The target is the response regulator ArlR from Acidobacteriota.

Target sequence, possibly a single domain: MYYQPTPEHPGHILVVDDLPGNLKVLAAELKHQPFRLTLARNAEEALEACHGTPFEGILMDVSLEGMDGIEACRRIRQIPLNARTPLIFISAVRVGVDWVAEGLEAGGIDYLVKPYALSELLAKLRMMVRLSRQDQAALAGERHRALLEVAGGTAHELAQPLAKAQLLLESVLKNSPAGGTHPQMDSLRACLAQTGRVLQQIQNLHTYITKPYAGGRVLDLALSSQIPDAEPGQHPAG

Starting minibinder: MLSLSGDGNDLDPDDEDNLYLVVKLEDVPTEEAGIRVAKERLGLDDDDEVRVRLLGIIPSSDYAYLNVEIA

The predicted pose of the binder on its target:
Amino acid sequence: MYYQPTPEHPGHILVVDDLPGNLKVLAAELKHQPFRLTLARNAEEALEACHGTPFEGILMDVSLEGMDGIEACRRIRQIPLNARTPLIFISAVRVGVDWVAEGLEAGGIDYLVKPYALSELLAKLRMMVRLSRQDQAALAGERHRALLEVAGGTAHELAQPLAKAQLLLESVLKNSPAGGTHPQMDSLRACLAQTGRVLQQIQNLHTYITKPYAGGRVLDLALSSQIPDAEPGQHPAG
Amino acid sequence: MLSLSGDGNDLDPDDEDNLYLVVKLEDVPTEEAGIRVAKERLGLDDDDEVRVRLLGIIPSSDYAYLNVEIA
Repeated sequence: MYYQPTPEHPGHILVVDDLPGNLKVLAAELKHQPFRLTLARNAEEALEACHGTPFEGILMDVSLEGMDGIEACRRIRQIPLNARTPLIFISAVRVGVDWVAEGLEAGGIDYLVKPYALSELLAKLRMMVRLSRQDQAALAGERHRALLEVAGGTAHELAQPLAKAQLLLESVLKNSPAGGTHPQMDSLRACLAQTGRVLQQIQNLHTYITKPYAGGRVLDLALSSQIPDAEPGQHPAG
Repeated sequence: MLSLSGDGNDLDPDDEDNLYLVVKLEDVPTEEAGIRVAKERLGLDDDDEVRVRLLGIIPSSDYAYLNVEIA
């Protein structure tokens, strides 16, 4: 995960401003900067974009014609793709204490007052992208851990009936007139043993390592269940 | 959403024009209409050279993204 925007992984920013030329100025200022800009002229366009695209930051003019920017922010927070996207308000006038409180309650994290220095704009844009990417990385890590816990619990529950099946098979083989020598029963024993090894790998998952499978990706049980050796090549994983 | 990487040759990371407008599909039925919309939204002169490409139809919406390249 690249927390900072780069030319190869630019920060995706939604800019909402209805005044002629403001978007042109902003686009010119951010030319050659590692950002991809999506421009909306009003709250309706912003809301439609937020339903379709997860942005990494939102610059919202407070004074939009029609629905104001604070109300637009409240609506955006109800859209799953962008409910947590960092949002900064842009204002031509320094706002009073009540407006700052209302903006924060609506879900905004900061204000940018015009006229602003380019360096201030860039710092706030980089902050939004970093916060968004850090948040997404944390959510992915939490999801991975939950999946490993479910897999381990499921494997634990399956180990009991598997052990019972193995004991029943050995009992059948012991009571056989052929003394337990039967090619099909040997094959069944091997299948049950292999099943047991797979369940043991699931129970011992330590990391989230994947491999290609059927056009997607699946967990690599062998690599995800390995415990790193202190001395390579002398102690086989077991 | 349609990705910009669907045709990587059209979107060079070093390209100076990495801009997208949210547009209604009915307002941009042709390339000529898209150029007029882009010039109006960005306050460009009639003689400015602009190329446009319709990208990323927003699902279940009358809106899409219009990529704008200013020469």

Nothing here is measured: both the structures and the effects of substitutions are computed predictions.

The first mutant, Gly43Ala/Ile58Gly, is predicted to stabilize the complex greatly. Binder Gly43 only grazes target Lys24, whereas Ala43 forms a backbone hydrogen bond to it and rests against target Pro20. Gly58 gives up the isoleucine's packing on target Glu48, the binder shifts, and its Ser60 replaces Ser61 as that glutamate's hydrogen-bond partner. Neither substitution can be credited alone, and both pass into the parent, the design on which new mutants are built.

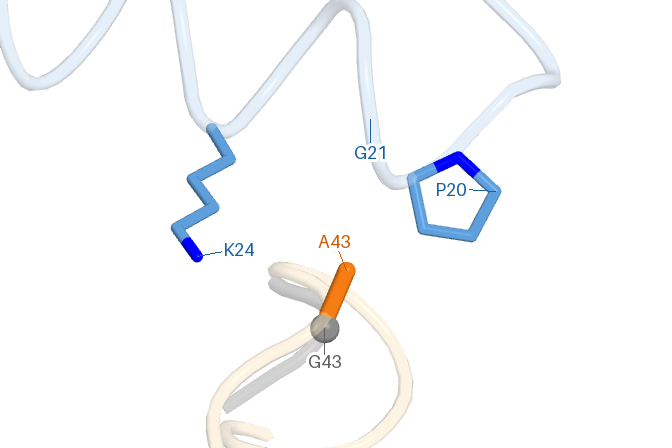
Gly43Ala near target Pro20, Gly21 and Lys24, with the old residue gray, the new one orange and the target's residues blue. Dashes in these pictures mark polar contacts in a single prediction; some don't hold up in repeat predictions, and the text doesn't count them.

With Ala43Tyr, the modelled interface deteriorates. Tyrosine keeps the alanine's contacts and reaches target Gly21, but binder Leu44 leaves target Lys24, and hydrogen bonds to target Arg36 and Glu44 disappear. The rigid ring may be awkward to fit against this helix, and the parent keeps Ala43.

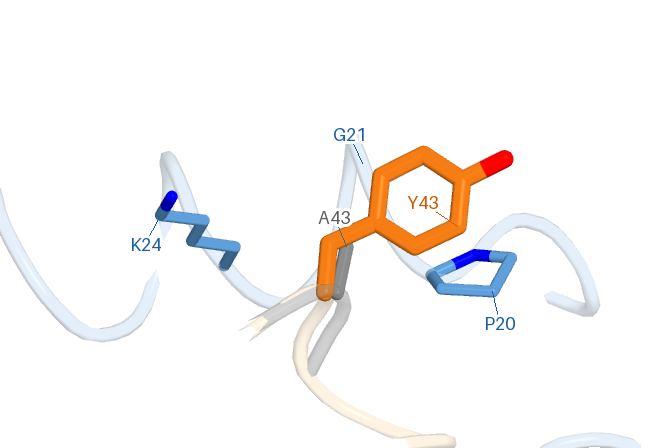
Ala43Tyr beside target Pro20, Gly21 and Lys24.

Val22Ala is predicted to destabilize the complex severely and is discarded. In the binder's first strand, Val22 pairs its backbone with target Leu39 and packs against target Glu45. The mutant cannot be docked with confidence, perhaps because alanine fills less space and favors a strand less than valine does.

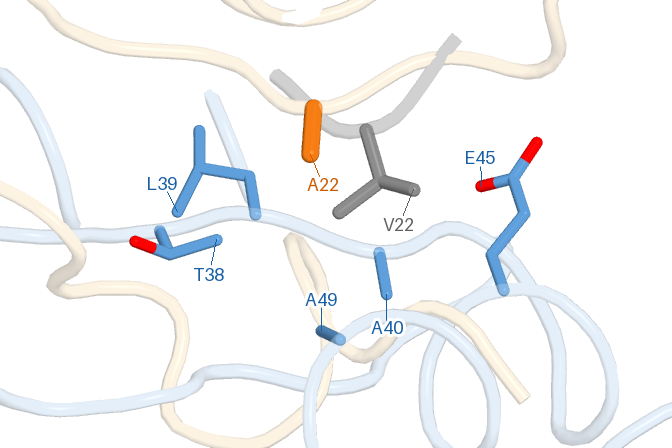
Val22Ala laid onto the parent's pose, near target Thr38, Leu39 and Glu45.

Tyr63Asn leaves predicted stability about the same, so Tyr63 stays. From the binder's third strand, the tyrosine lies across target Glu44, Glu45 and Glu48 and hydrogen-bonds to Glu44. Asparagine touches only Glu48, but the pose shifts, and new contacts, including a hydrogen bond from binder Ser61 to that glutamate, may compensate.

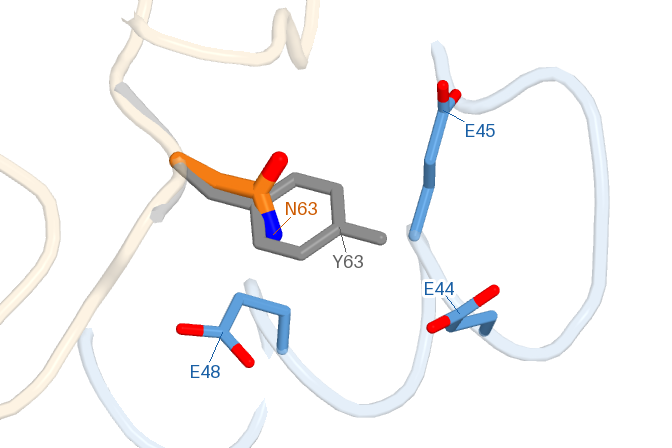
Tyr63Asn with target Glu44, Glu45 and Glu48.

The modelled interface holds steady with Asp10Trp. The binder's loop aspartate has no lasting partner, while tryptophan meets target Thr53 and binder Leu11 gains contact with target His12. The hydrogen bond to target Glu44 is lost. Extra contact brings no net benefit here, and the parent is unchanged.

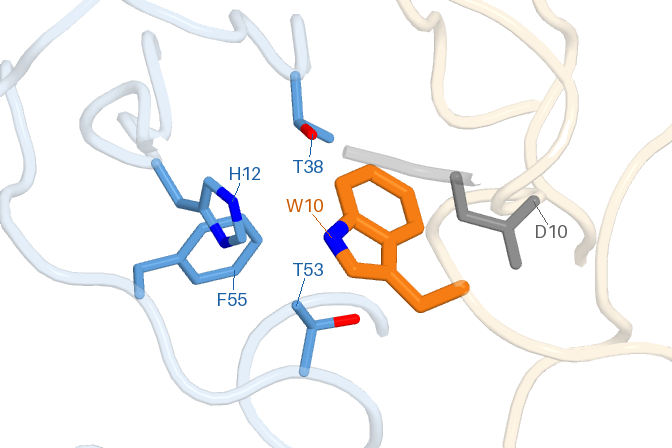
Asp10Trp near target His12 and Thr53, with the old binder laid onto the new pose.

Leu19Ile is predicted to destabilize the complex. Leu19, in the binder's first strand, spans a hydrophobic patch of target Ala27, Leu37 and Leu39, of which isoleucine reaches only Leu39. The two side chains are the same size, so branching closer to the backbone probably spoils the fit. Leucine is retained.

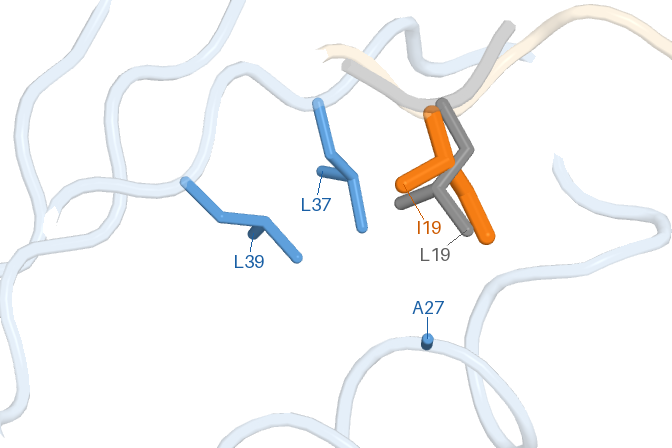
Leu19Ile against target Ala27, Leu37 and Leu39.

Ala43Leu makes little difference to predicted stability and is not kept. Like alanine, leucine contacts target Pro20 and bonds through its backbone to target Lys24, although binder Leu44 loses that lysine. Since the tyrosine mutant shares this loss, it is unlikely to explain that mutant's decline by itself.

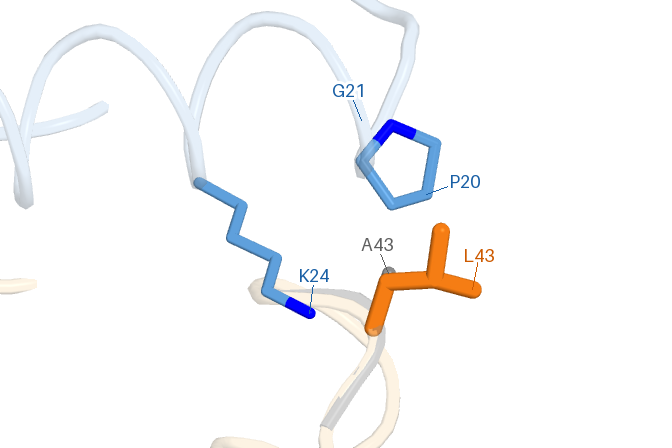
Ala43Leu beside target Pro20, Gly21 and Lys24.

The modelled interface deteriorates sharply with Leu21Ala. Binder Leu21 sits in the first strand against target Leu39, and trimming it leaves no reliable binding arrangement. This hydrophobic contact appears to be an anchor, and the leucine stays.

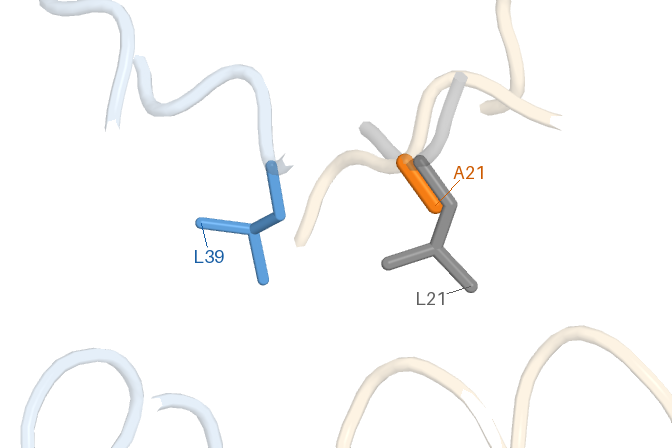
Leu21Ala laid onto the parent's pose, next to target Leu39.

Arg41Asn is neutral for the modelled interface and is set aside. The binder's helical Arg41 forms a salt bridge with target Glu45 but also presses against the target's own positively charged Arg41. Asparagine still touches that arginine, and losing an attraction together with a repulsion may roughly balance out.

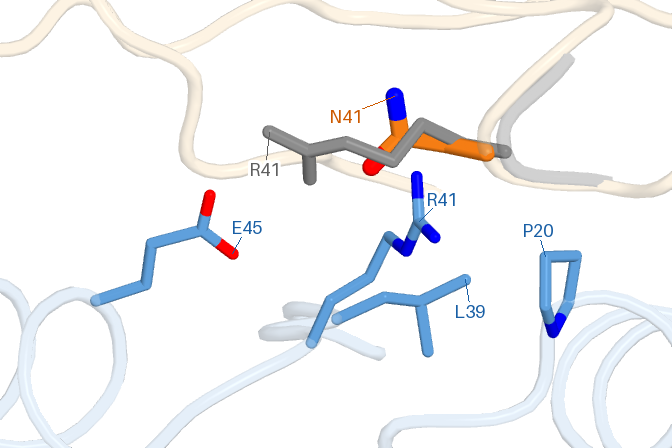
Binder Arg41Asn near target Arg41 and Glu45.

Predicted stability is essentially unchanged by Tyr63Phe. The ring still covers target Glu44, Glu45 and Glu48 but lacks the hydroxyl that bonds to Glu44, suggesting that this hydrogen bond contributes little. The parent keeps tyrosine.

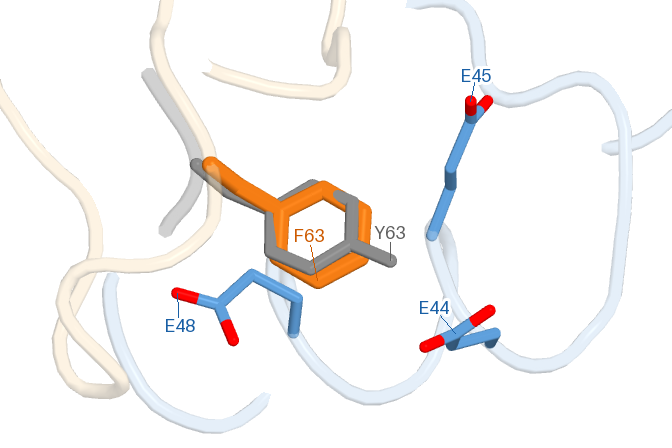
Tyr63Phe with target Glu44, Glu45 and Glu48.

With Asn18Tyr, the modelled interface improves, and this mutant becomes the parent. At this loop position just before the binder's first strand, both residues make a backbone hydrogen bond with target Leu37. No new contact appears and the bond to target Glu44 is lost, so the contacts do not explain the gain.

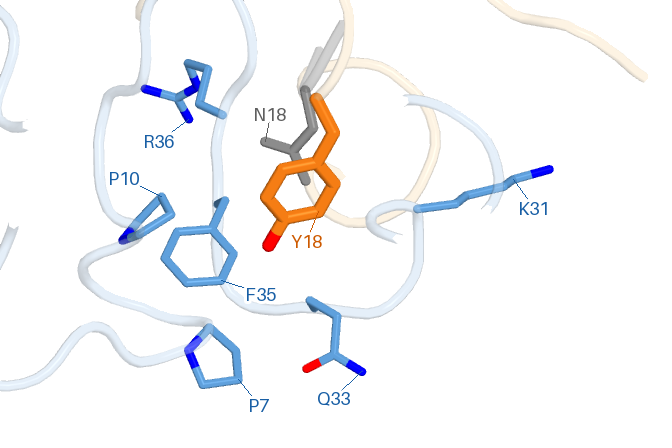
Asn18Tyr near target Lys31, Phe35 and Arg36.

Val22Met neither stabilizes nor destabilizes the predicted complex appreciably. Methionine preserves the valine's contacts and extends to target Thr38, Glu48 and Ala49. However, binder Pro59 loses its contacts with target Glu48, His51 and Gly52, which may offset the gains. Valine remains.

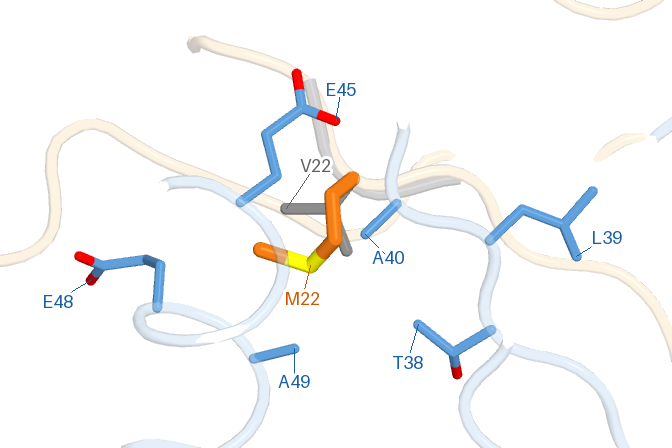
Val22Met among target Thr38, Leu39, Glu45, Glu48 and Ala49.

Leu42Gln/Ala43Val is predicted to destabilize the complex strongly and is dropped. In the parent, helical Leu42 meets target Leu23 and Ala43 meets target Pro20, but the mutant has no dependable placement. A polar amide may suit the hydrophobic contact poorly, or valine may strain the loop; their effects cannot be separated.

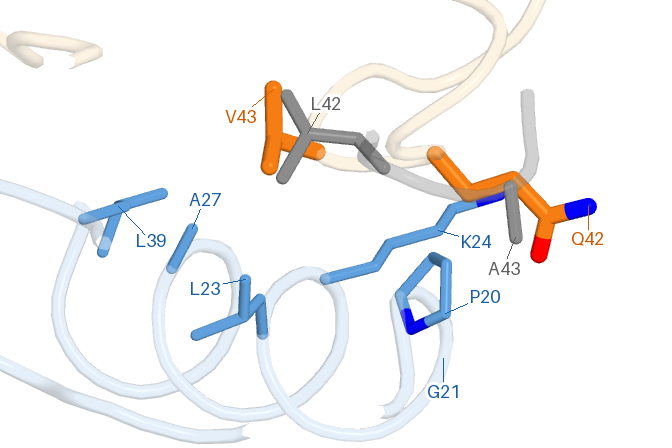
Leu42Gln/Ala43Val near target Pro20, Leu23 and Lys24.

With Tyr18His/Glu40Pro, the modelled interface deteriorates greatly, and the parent stands. Histidine keeps the backbone bond to target Leu37, and proline, like glutamate, only brushes target Pro20, so the contacts offer no explanation. Proline lacks the backbone hydrogen that helices rely on and may disturb the binder's helix, though losing the tyrosine could also matter.

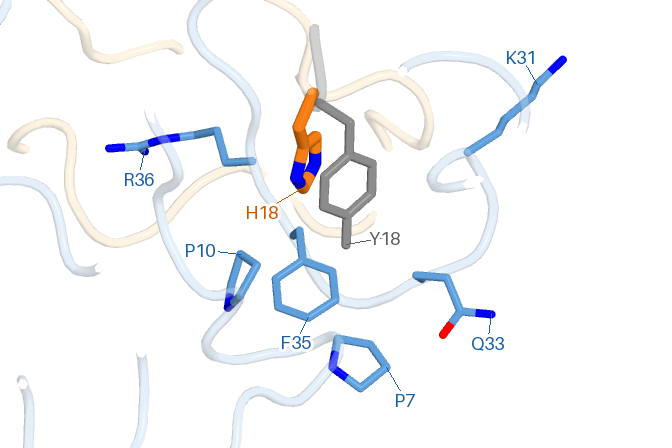
Tyr18His near target Lys31, Phe35 and Arg36.

Arg41His/Leu42Phe is predicted to destabilize the complex severely, so neither substitution is kept. The original helix residues supply the salt bridge to target Glu45 and the packing against target Leu23, while the mutant's position is uncertain. Because asparagine is tolerated at binder position 41, crowding by phenylalanine is plausible, but histidine cannot be ruled out.

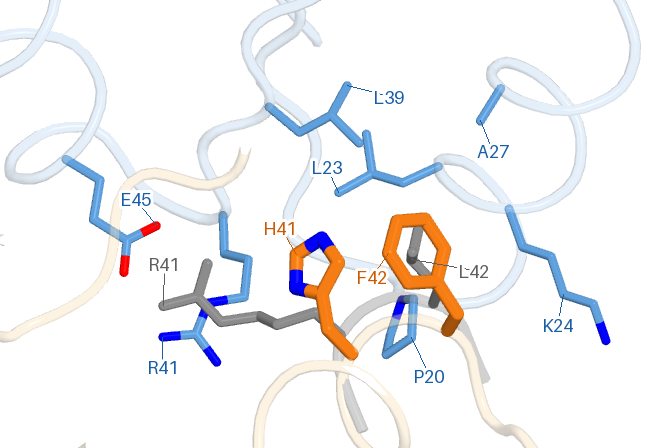
Binder Arg41His/Leu42Phe near target Leu23, Arg41 and Glu45.

Leu55Ala is predicted to stabilize the complex and joins the parent. Neither residue, in the binder's second strand, makes lasting contact with the target. Elsewhere, binder Tyr63 regains packing and a hydrogen bond with target Glu44, and binder Tyr65 meets target Thr38. The effect is presumably indirect, perhaps through a small adjustment of the binder's strands.

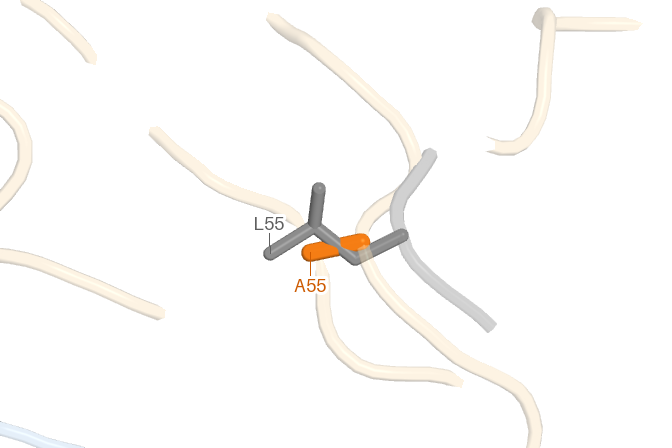
Leu55Ala, with no target residue close enough to draw.

Met1Gln leaves the modelled interface much as it is and is not adopted. The binder's amino-terminal residue has no steady partner on the target with either side chain, which fits the lack of effect.

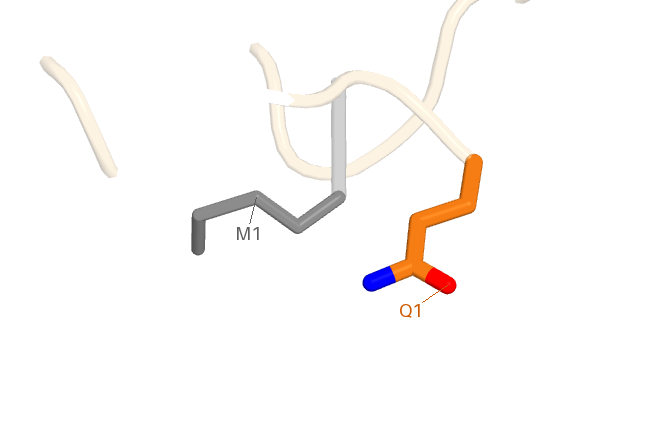
Met1Gln, with the old binder laid onto the new pose and no target residue nearby.

Val22Met, now on the parent carrying Ala55, again leaves predicted stability about level. Methionine adds packing against target Thr38, Glu48 and Ala49, while binder Tyr65 loses its packing on that alanine. The longer side chain seems to fit without benefit, and valine stays.

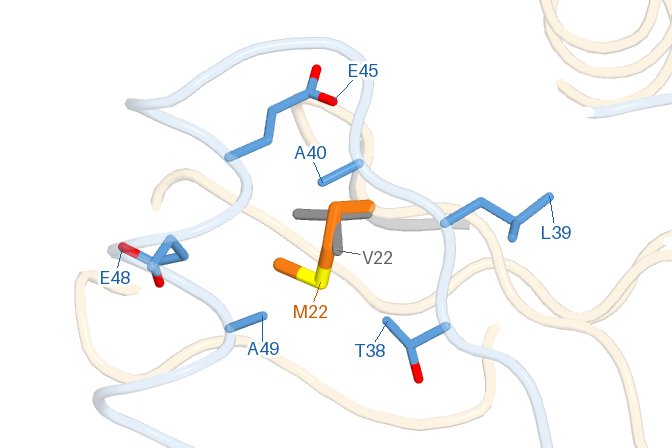
Val22Met with target Thr38, Leu39, Glu45, Glu48 and Ala49.

The best design carries Asn18Tyr/Gly43Ala/Leu55Ala/Ile58Gly. Its interface is modelled with confidence, and the complex is predicted to be far more stable than the starting one.

Final sequence: MLSLSGDGNDLDPDDEDYLYLVVKLEDVPTEEAGIRVAKERLALDDDDEVRVRLAGIGPSSDYAYLNVEIA

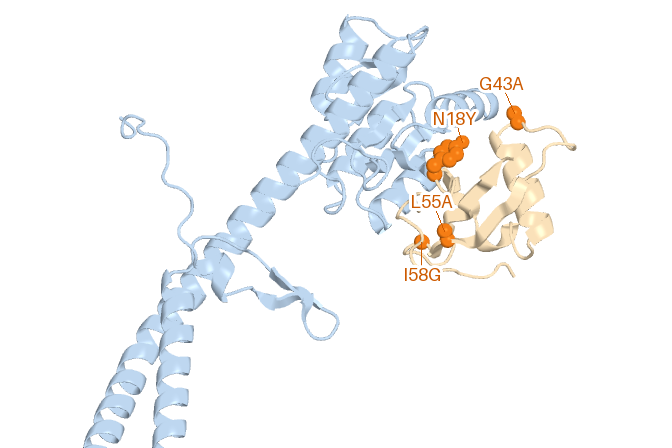
The final complex, with the target pale blue, the binder pale orange and side chains that differ from the start as orange spheres.

Against this target, the predictions favor a binder whose backbone, at positions 18, 20 and 22, pairs with the target strand at Leu37 and Leu39. Hydrophobic side chains support that pairing: leucines at binder positions 19 and 21, and valine or methionine at 22. Tyrosine is preferred to asparagine at 18, and in the final model it lies against target Lys31 and Leu37 and hydrogen-bonds to the backbone of target Ala27.

On one flank, the models favor binder Leu42 against target Leu23, and alanine or leucine at binder position 43 against target Pro20. On the other, binder Pro59, Ser60, Tyr63 and Tyr65 cover the target helix bearing Glu44, Glu48 and Ala49. Individual polar contacts seem less demanding, since the salt bridge from binder Arg41 and the hydroxyl of binder Tyr63 can each be given up.

The predictions argue against alanine at binder position 21 or 22, isoleucine at 19 and tyrosine at 43. Replacing Leu42 or putting proline in the binder's helix also looks risky, though that evidence comes only from double mutants.